User: The target is GroES, the bacterial co-chaperonin that caps the chaperonin GroEL. The sequence modelled, which may be one domain of it, is this: MMADKLNVTPLHDRVIVKPAPAEEKTSSGLIIPDTAKEKPQRGTVVAAGPGKKDEPVTVKEGDTVLYGKYAGTEIQIDGNDYLIMRESDILAIV
The binder is a nanobody, numbered straight along its chain, and it starts as: QVQLVESGGGLVQAGGTLKLSCAASGSISSLDLMAWYRQAPGKQRELVASILRDGYPLYADSVKGRFTISKDNAENTLYLRMNSLKPEDTAVYYCKAGLLVGGRRLRYWGQGTQVTVSS

Computed backbone of the complex, before any changes:
Amino acid sequence: MMADKLNVTPLHDRVIVKPAPAEEKTSSGLIIPDTAKEKPQRGTVVAAGPGKKDEPVTVKEGDTVLYGKYAGTEIQIDGNDYLIMRESDILAIV
Amino acid sequence: QVQLVESGGGLVQAGGTLKLSCAASGSISSLDLMAWYRQAPGKQRELVASILRDGYPLYADSVKGRFTISKDNAENTLYLRMNSLKPEDTAVYYCKAGLLVGGRRLRYWGQGTQVTVSS
Repeated sequence: MMADKLNVTPLHDRVIVKPAPAEEKTSSGLIIPDTAKEKPQRGTVVAAGPGKKDEPVTVKEGDTVLYGKYAGTEIQIDGNDYLIMRESDILAIV
Repeated sequence: QVQLVESGGGLVQAGGTLKLSCAASGSISSLDLMAWYRQAPGKQRELVASILRDGYPLYADSVKGRFTISKDNAENTLYLRMNSLKPEDTAVYYCKAGLLVGGRRLRYWGQGTQVTVSS
């Protein structure tokens, strides 16, 4: 499988996500109406922090997740573009 | 449009300390991310450290515990304090800024400052 191990370790509740290519974002079997204003995005978790004091992070490396269109902040690592976001920005594990 | 100018590089012996600065031509408080990258000759540019709008830092594993990223919104300046420098830290260090505007992710880069760590 993928060998996208990053040389960064997020802290607390932060998660690094590799966005899926645009066409694959709707191929998960979800029906997204054309009238939806904020279409969800799909990506793969590549690194996850350990969590906060009473709220451990439950997403894991390798999980496929859905997140909001404007969620996360772009960060480039080893020439690839990723998003860093809070776990709370993740809508679902699929 | 944001212009970024790095300074503070130089020659230092192993174990030494340097503090890099990145002066921005405009406000940095609205930027989503500022970061330091470095590129050694013949190598790919790599992330060193980043800081999000809210101050959350992220470090490359190779510099964690030795380098500290910070920013000063009033002075529109990003900093990198580098302690316990090693020869493998030798590189050109670049400042980067990122911003999401109207669904577009904008990126700004500085021209770089050389850091050379002698053994």
Which part of GroES does it face, and how does it sit there?

Reply: It faces a patch built from strands and loops. The strand residues T73, I75, L83 and I84 give a largely greasy surface, with R14 and R86 as positive charges and E74 and D81 as negative ones. Around this lie the loop from L6 to H12 and the loop from K69 to G72. In the starting binder, L33, L47 and L52 cover the greasy part, D54 pairs with R14 and R86, and R107 pairs with E74 and D81. Y56 and L58 reach the first loop, and L100 reaches the second. All of this, the gains and losses included, is computed; nobody has measured binding here.

User: Start with D32F/L52D. D32 is in CDR1 and L52 in CDR2. If the binder carries both, does it hold the target more firmly?

Reply: No, less firmly, by prediction, so the starting design remains the parent. L52 rests against the target's T73 and I84, while D32 only grazes T73. The model places neither new side chain reliably. A likely reason is that L52D puts a charge where a greasy side chain met I84, though the pair cannot be separated.

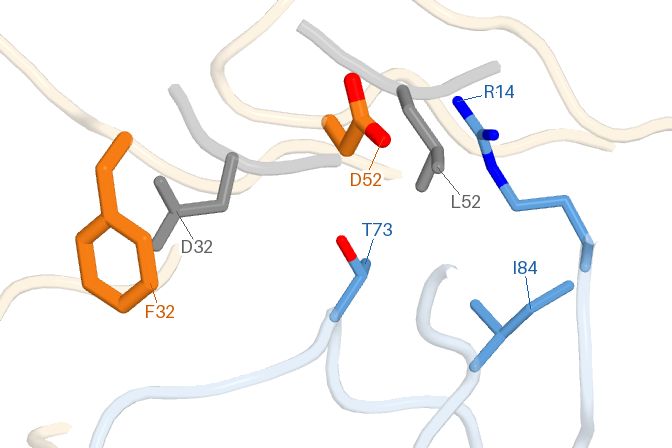
D32F/L52D near the target's R14, T73 and I84, with the old side chain gray, the new one orange and the target's residues blue. Dashes in these pictures mark polar contacts in a single prediction; the text counts only contacts that most of the models share.

User: Consider D54E/L58Q, both in CDR2. Does it raise, lower or preserve binding?

Reply: It lowers it, according to the prediction, and the parent is kept. D54 forms salt bridges with the target's R14 and R86, and L58 lies against V8. No dependable placement emerges for E54 or Q58. Glutamate keeps the negative charge but is longer, and glutamine is polar where leucine is greasy; either change could be the cause.

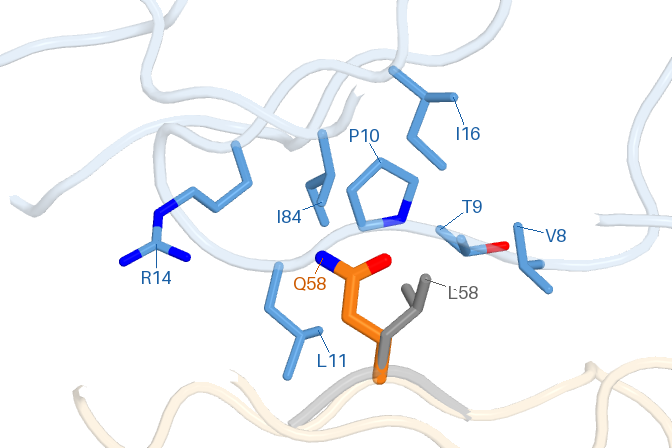
L58Q laid onto the earlier design's pose, with the target's V8, T9, P10, L11, R14, I16 and I84.

User: What is the expected outcome of Y56W, a single substitution in CDR2?

Reply: Probably diminished binding, so the parent does not change. Y56 hydrogen-bonds to the backbone of the target's L11 and also touches L11, R14 and I84. W56 has no trustworthy position in the model. Tryptophan is aromatic too, but bulkier, and its size may be what the site resists.

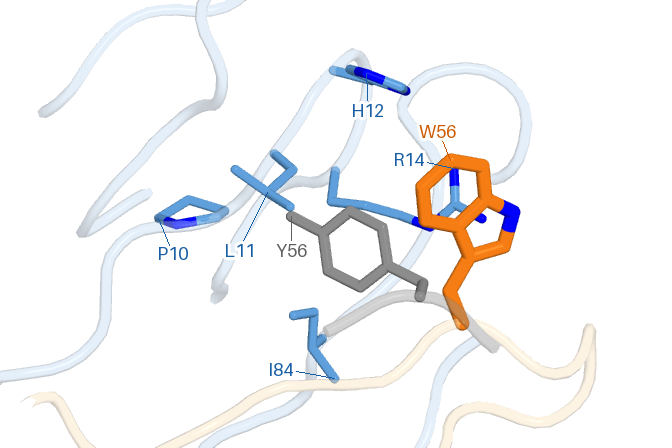
Y56W beside the target's P10, L11, H12, R14 and I84.

User: Is Y56S/L58S likely to be harmful to binding?

Reply: Yes, likely harmful in the model's view, and the parent stands. The side chains at stake are Y56, with its bond to L11, and L58, with its contact on V8. Neither serine is placed with confidence. Serine is too small to fill the space of either residue, which probably costs contact, but the variant does not show which loss matters more.

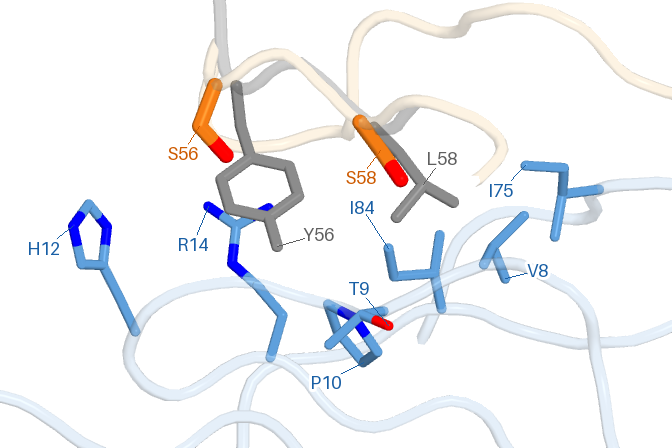
Y56S/L58S laid onto the earlier design's pose, with the target's V8, T9, P10, H12, R14, I75 and I84.

User: Turn to CDR3. Does L100R/G103A compromise recognition of the target?

Reply: No, recognition is predicted to improve, and this variant becomes the parent. L100 only lies against the target's Y70. R100 keeps that contact and adds a hydrogen bond to Y70's backbone, which leucine's side chain cannot make. G103 grazes Y70, and A103 has no lasting contact, so the visible gain is at position 100, although the two substitutions are not tested apart.

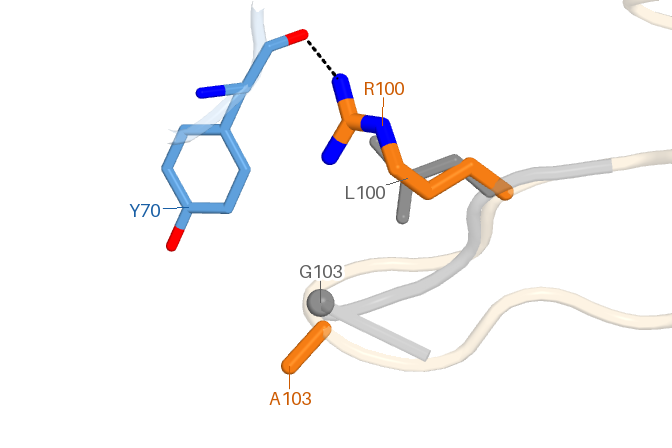
L100R/G103A at the target's Y70.

User: With R100 and A103 in the parent, try L33M/D54Y, in CDR1 and CDR2. Would the binder hold on more firmly?

Reply: No, much less firmly, the prediction says, and the parent is retained. L33 covers the target's T73 and I75, and D54 carries the salt bridges to R14 and R86. The model finds no reliable position for M33 or Y54. Tyrosine lacks the negative charge that pairs with two arginines, a plausible cause, but L33M may contribute.

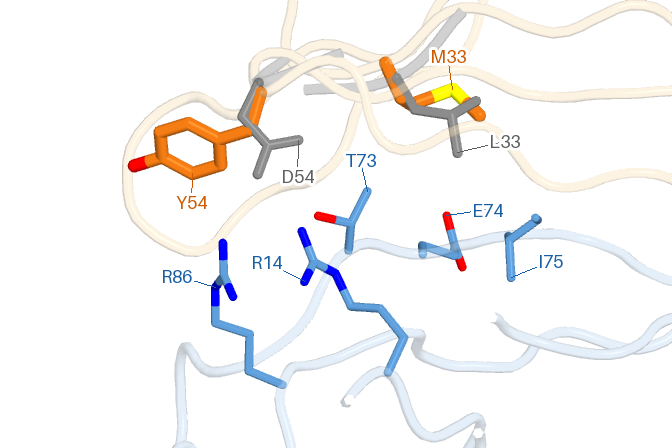
L33M/D54Y laid onto the earlier design's pose, with the target's R14, T73, E74, I75 and R86.

User: Consider P57I, also in CDR2. Does it raise, lower or preserve binding?

Reply: It is predicted to preserve it, and with no gain the parent stays. Neither P57 nor I57 has a lasting contact with the target. The neighbouring L52 loses its touch on I84, yet the overall prediction hardly moves. With no steady contact to gain or lose at position 57, the side chain there probably counts for little.

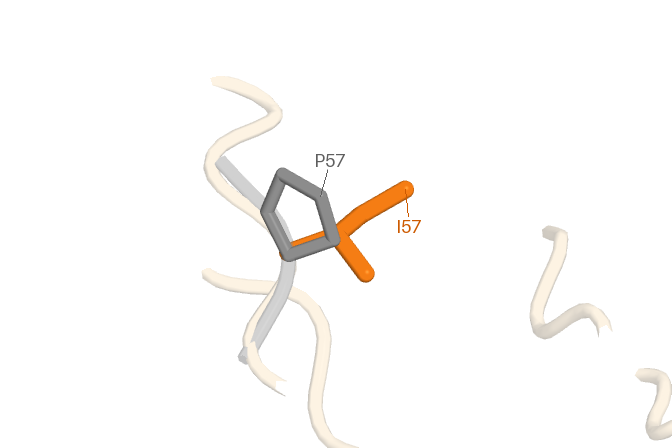
P57I, with no target residue close enough to be drawn.

User: What is the expected outcome of R100T/G102L in CDR3?

Reply: Probably diminished binding, so R100 and G102 remain in the parent. R100 touches the target's Y70 and bonds to its backbone, whereas T100 has no steady contact. G102 brushes Y70, and L102 does not hold even that. Threonine is much shorter than arginine and may simply fall short, though G102L could share the blame.

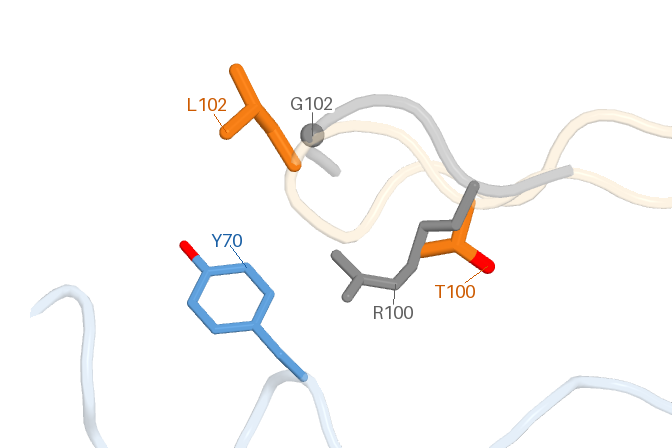
R100T/G102L near the target's Y70.

User: Is L58F likely to be harmful to binding?

Reply: Yes, likely very harmful, as predicted, and the parent keeps L58. That leucine lies against the target's V8, and F58 cannot be placed with confidence. Phenylalanine is greasy as well, so greasiness alone is not enough here; its larger size is the likelier problem.

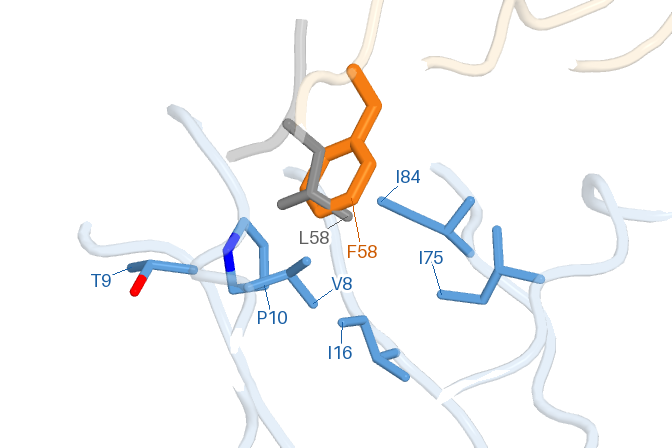
L58F among the target's V8, T9, P10, I16, I75 and I84.

User: Does Y59G/R105F, one substitution in CDR2 and one in CDR3, compromise recognition?

Reply: No, recognition is predicted to improve, and the variant takes over as the parent. R105 rests on the target's E74 alone, while F105 covers T73, E74 and L83. R100's hydrogen bond moves from the backbone of Y70 to that of A71. Y59 has only glancing contact with N7, V8 and T9, and G59 keeps part of it. The greasy ring probably suits L83, but the pair is not split.

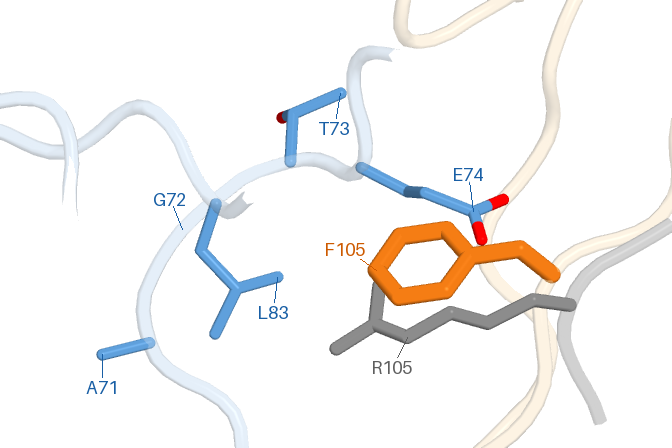
R105F beside the target's A71, G72, T73, E74 and L83.

User: The parent now has G59 and F105 as well. If S50 in CDR2 becomes phenylalanine, S50F, does the binder hold more firmly?

Reply: Yes, more firmly, by prediction, and F50 joins the parent. S50 barely meets the target's I75, whereas F50 lies against both I75 and I84. L58 also gains contacts with T9, P10 and L11. A large greasy ring in place of a small polar side chain plausibly suits two isoleucines, and here the substitution stands alone.

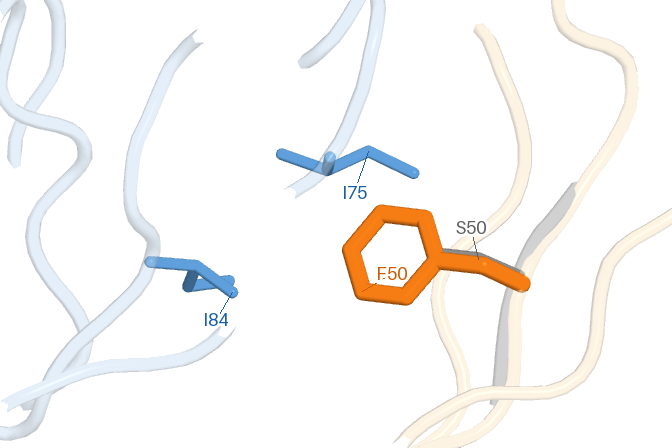
S50F against the target's I75 and I84.

User: Consider F50W/G102I. Does it raise, lower or preserve binding?

Reply: It is predicted to lower it sharply, so the parent keeps F50 and G102. F50 covers the target's I75 and I84, and G102 only grazes Y70. Neither W50 nor I102 gets a dependable position. Both new side chains are bulkier than the old ones, which may be the trouble, but the variant does not say which one is at fault.

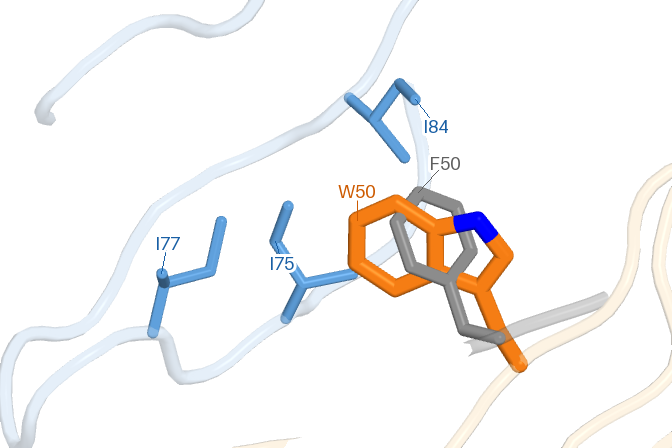
F50W near the target's I75, I77 and I84.

User: What is the expected outcome of L33S/P57A?

Reply: Probably unchanged binding, and the parent stays as it is. L33 covers the target's T73 and I75, while S33 only skims T73 and E74. P57 has a faint contact with L11 that A57 lacks, and L58 loses T9 and P10. Fewer contacts would ordinarily point to a predicted loss, so they do not explain the level result.

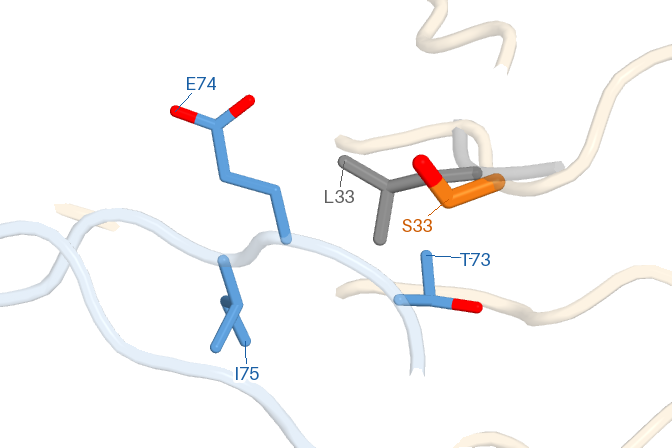
L33S by the target's T73, E74 and I75.

User: Is L52Y/Y56W likely to be harmful to binding?

Reply: Yes, likely very harmful, the model indicates, and the parent is unchanged. L52 normally meets the target's T73 and I84, and Y56 meets L11, R14 and I84. Here the binder is modelled in a different place: Y52 touches P40, L66, L91 and A92, and W56 touches I32, K39 and P40. Two bulkier side chains may no longer fit the original site.

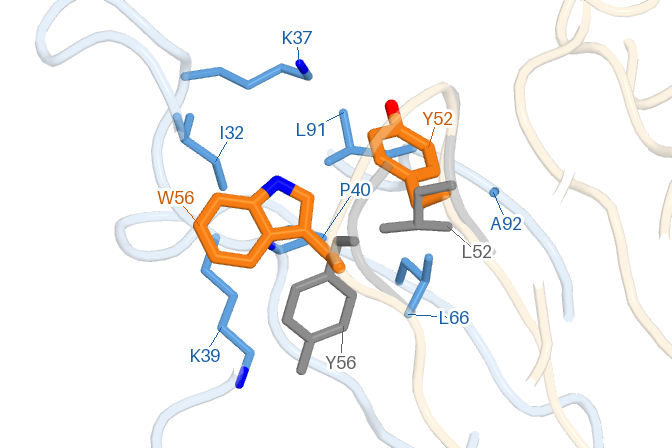
L52Y/Y56W in its new pose with the old binder laid over it, beside the target's I32, K37, K39, P40, L66, L91 and A92.

User: Does L52I/Y56Q compromise recognition?

Reply: Yes, recognition is predicted to be badly compromised, so L52 and Y56 stay in the parent. I52 keeps the contacts with the target's T73 and I84. Q56, however, gives up L11, R14 and I84 for a hydrogen bond to H12, and D54 loses both salt bridges. F50 gains V8, while L58 loses T9. The loss seems to follow Y56Q, since glutamine lacks the aromatic ring, but L52I is not cleared.

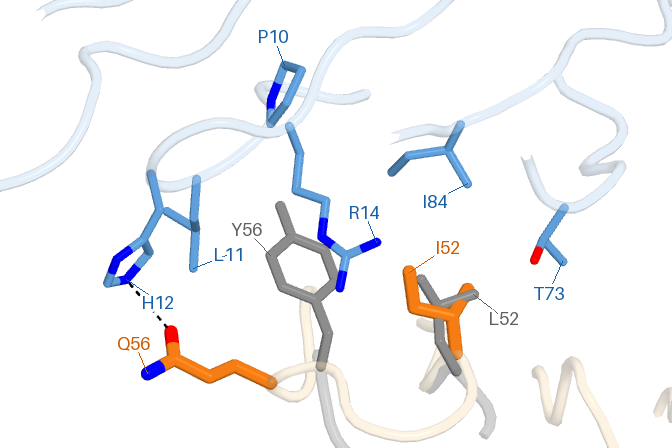
L52I/Y56Q with the target's P10, L11, H12, R14, T73 and I84.

User: If S30 in CDR1 becomes asparagine, S30N, does the binder hold more firmly?

Reply: No, about as firmly as before, by prediction, and the parent keeps S30. Neither side chain has a steady contact with the target, so exchanging one small polar residue for another probably has little to act on.

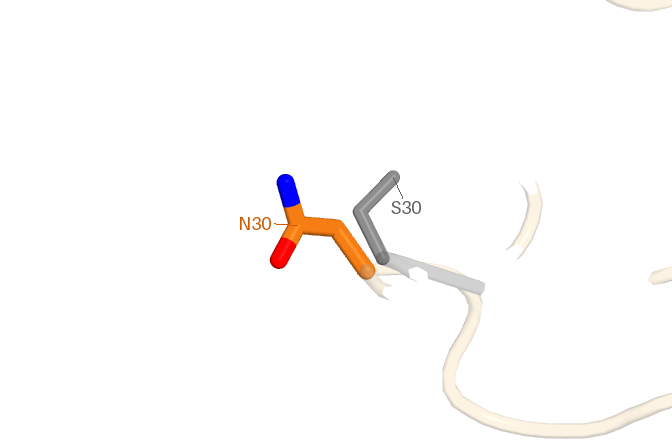
S30N, with no target residue close enough to be drawn.

User: Consider G102I/F105Y in CDR3. Does it raise, lower or preserve binding?

Reply: It is predicted to lower it greatly, and the parent is kept. F105 covers the target's T73, E74 and L83, but Y105 touches only E74. I102 grazes Y70 just as G102 does. R100 loses its bond to A71's backbone, and R107 loses its salt bridge with D81. Tyrosine is more polar than phenylalanine, which may suit L83 less, though G102I cannot be excluded.

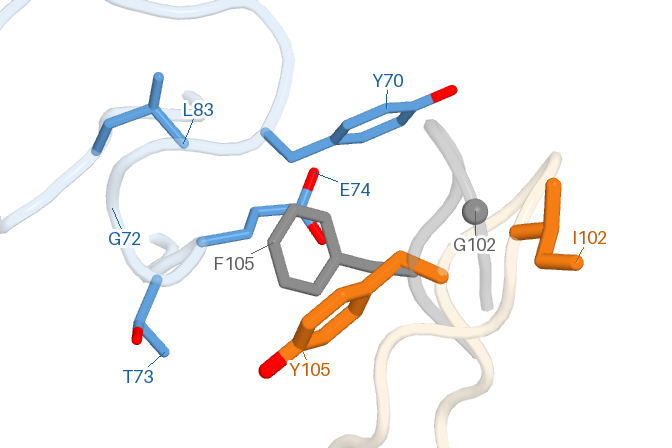
G102I/F105Y near the target's Y70, G72, T73, E74 and L83.

User: Which design comes out ahead, then?

Reply: The S50F variant, which also carries L100R, G103A, Y59G and R105F. It is predicted to bind far better than the starting design, with moderate confidence in its modelled interface. Its sequence is: QVQLVESGGGLVQAGGTLKLSCAASGSISSLDLMAWYRQAPGKQRELVAFILRDGYPLGADSVKGRFTISKDNAENTLYLRMNSLKPEDTAVYYCKAGLRVGARFLRYWGQGTQVTVSS

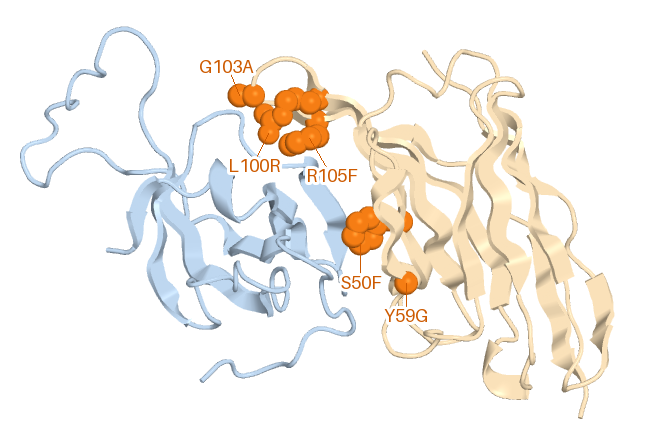
The whole final complex, with the target pale blue, the binder pale orange and the side chains that differ from the start as orange spheres.

User: What does this target want from a binder?

Reply: The predictions favor a greasy centre held in place by charges and hydrogen bonds at its edges. Over the target's I75 and I84, position 50 wants a phenylalanine; S50F is the clearest predicted gain because it is tested alone. Leucine serves at 52, where every variant changing it is predicted to do worse, always alongside another substitution. At 105, phenylalanine reaches L83, and both arginine and tyrosine belong to designs that rank lower in the predictions, again in pairs.

Position 56 wants tyrosine: in the model, tryptophan fails alone, and serine and glutamine fail in company. Position 58 wants a leucine, since phenylalanine alone is predicted to be much worse, and the pairs with glutamine or serine also lose. At 54, aspartate answers R14 and R86, and both variants that replace it fall behind, though neither isolates it. At 100, arginine is favored for its bonds to the loop around Y70, with the same caution about pairs.

Other positions are looser. Serine at 33 is tolerated together with P57A, and the single changes P57I and S30N make little predicted difference. R107, which pairs with E74 and D81, and D61, whose backbone bonds to N7, look useful in the model but are never varied.

What to avoid is extra bulk at 56 and 58, and probably polar or charged replacements for the greasy contacts at 52 and 58. Bulky residues at 102 are also suspect, since each variant carrying one is predicted to do worse, but never on its own.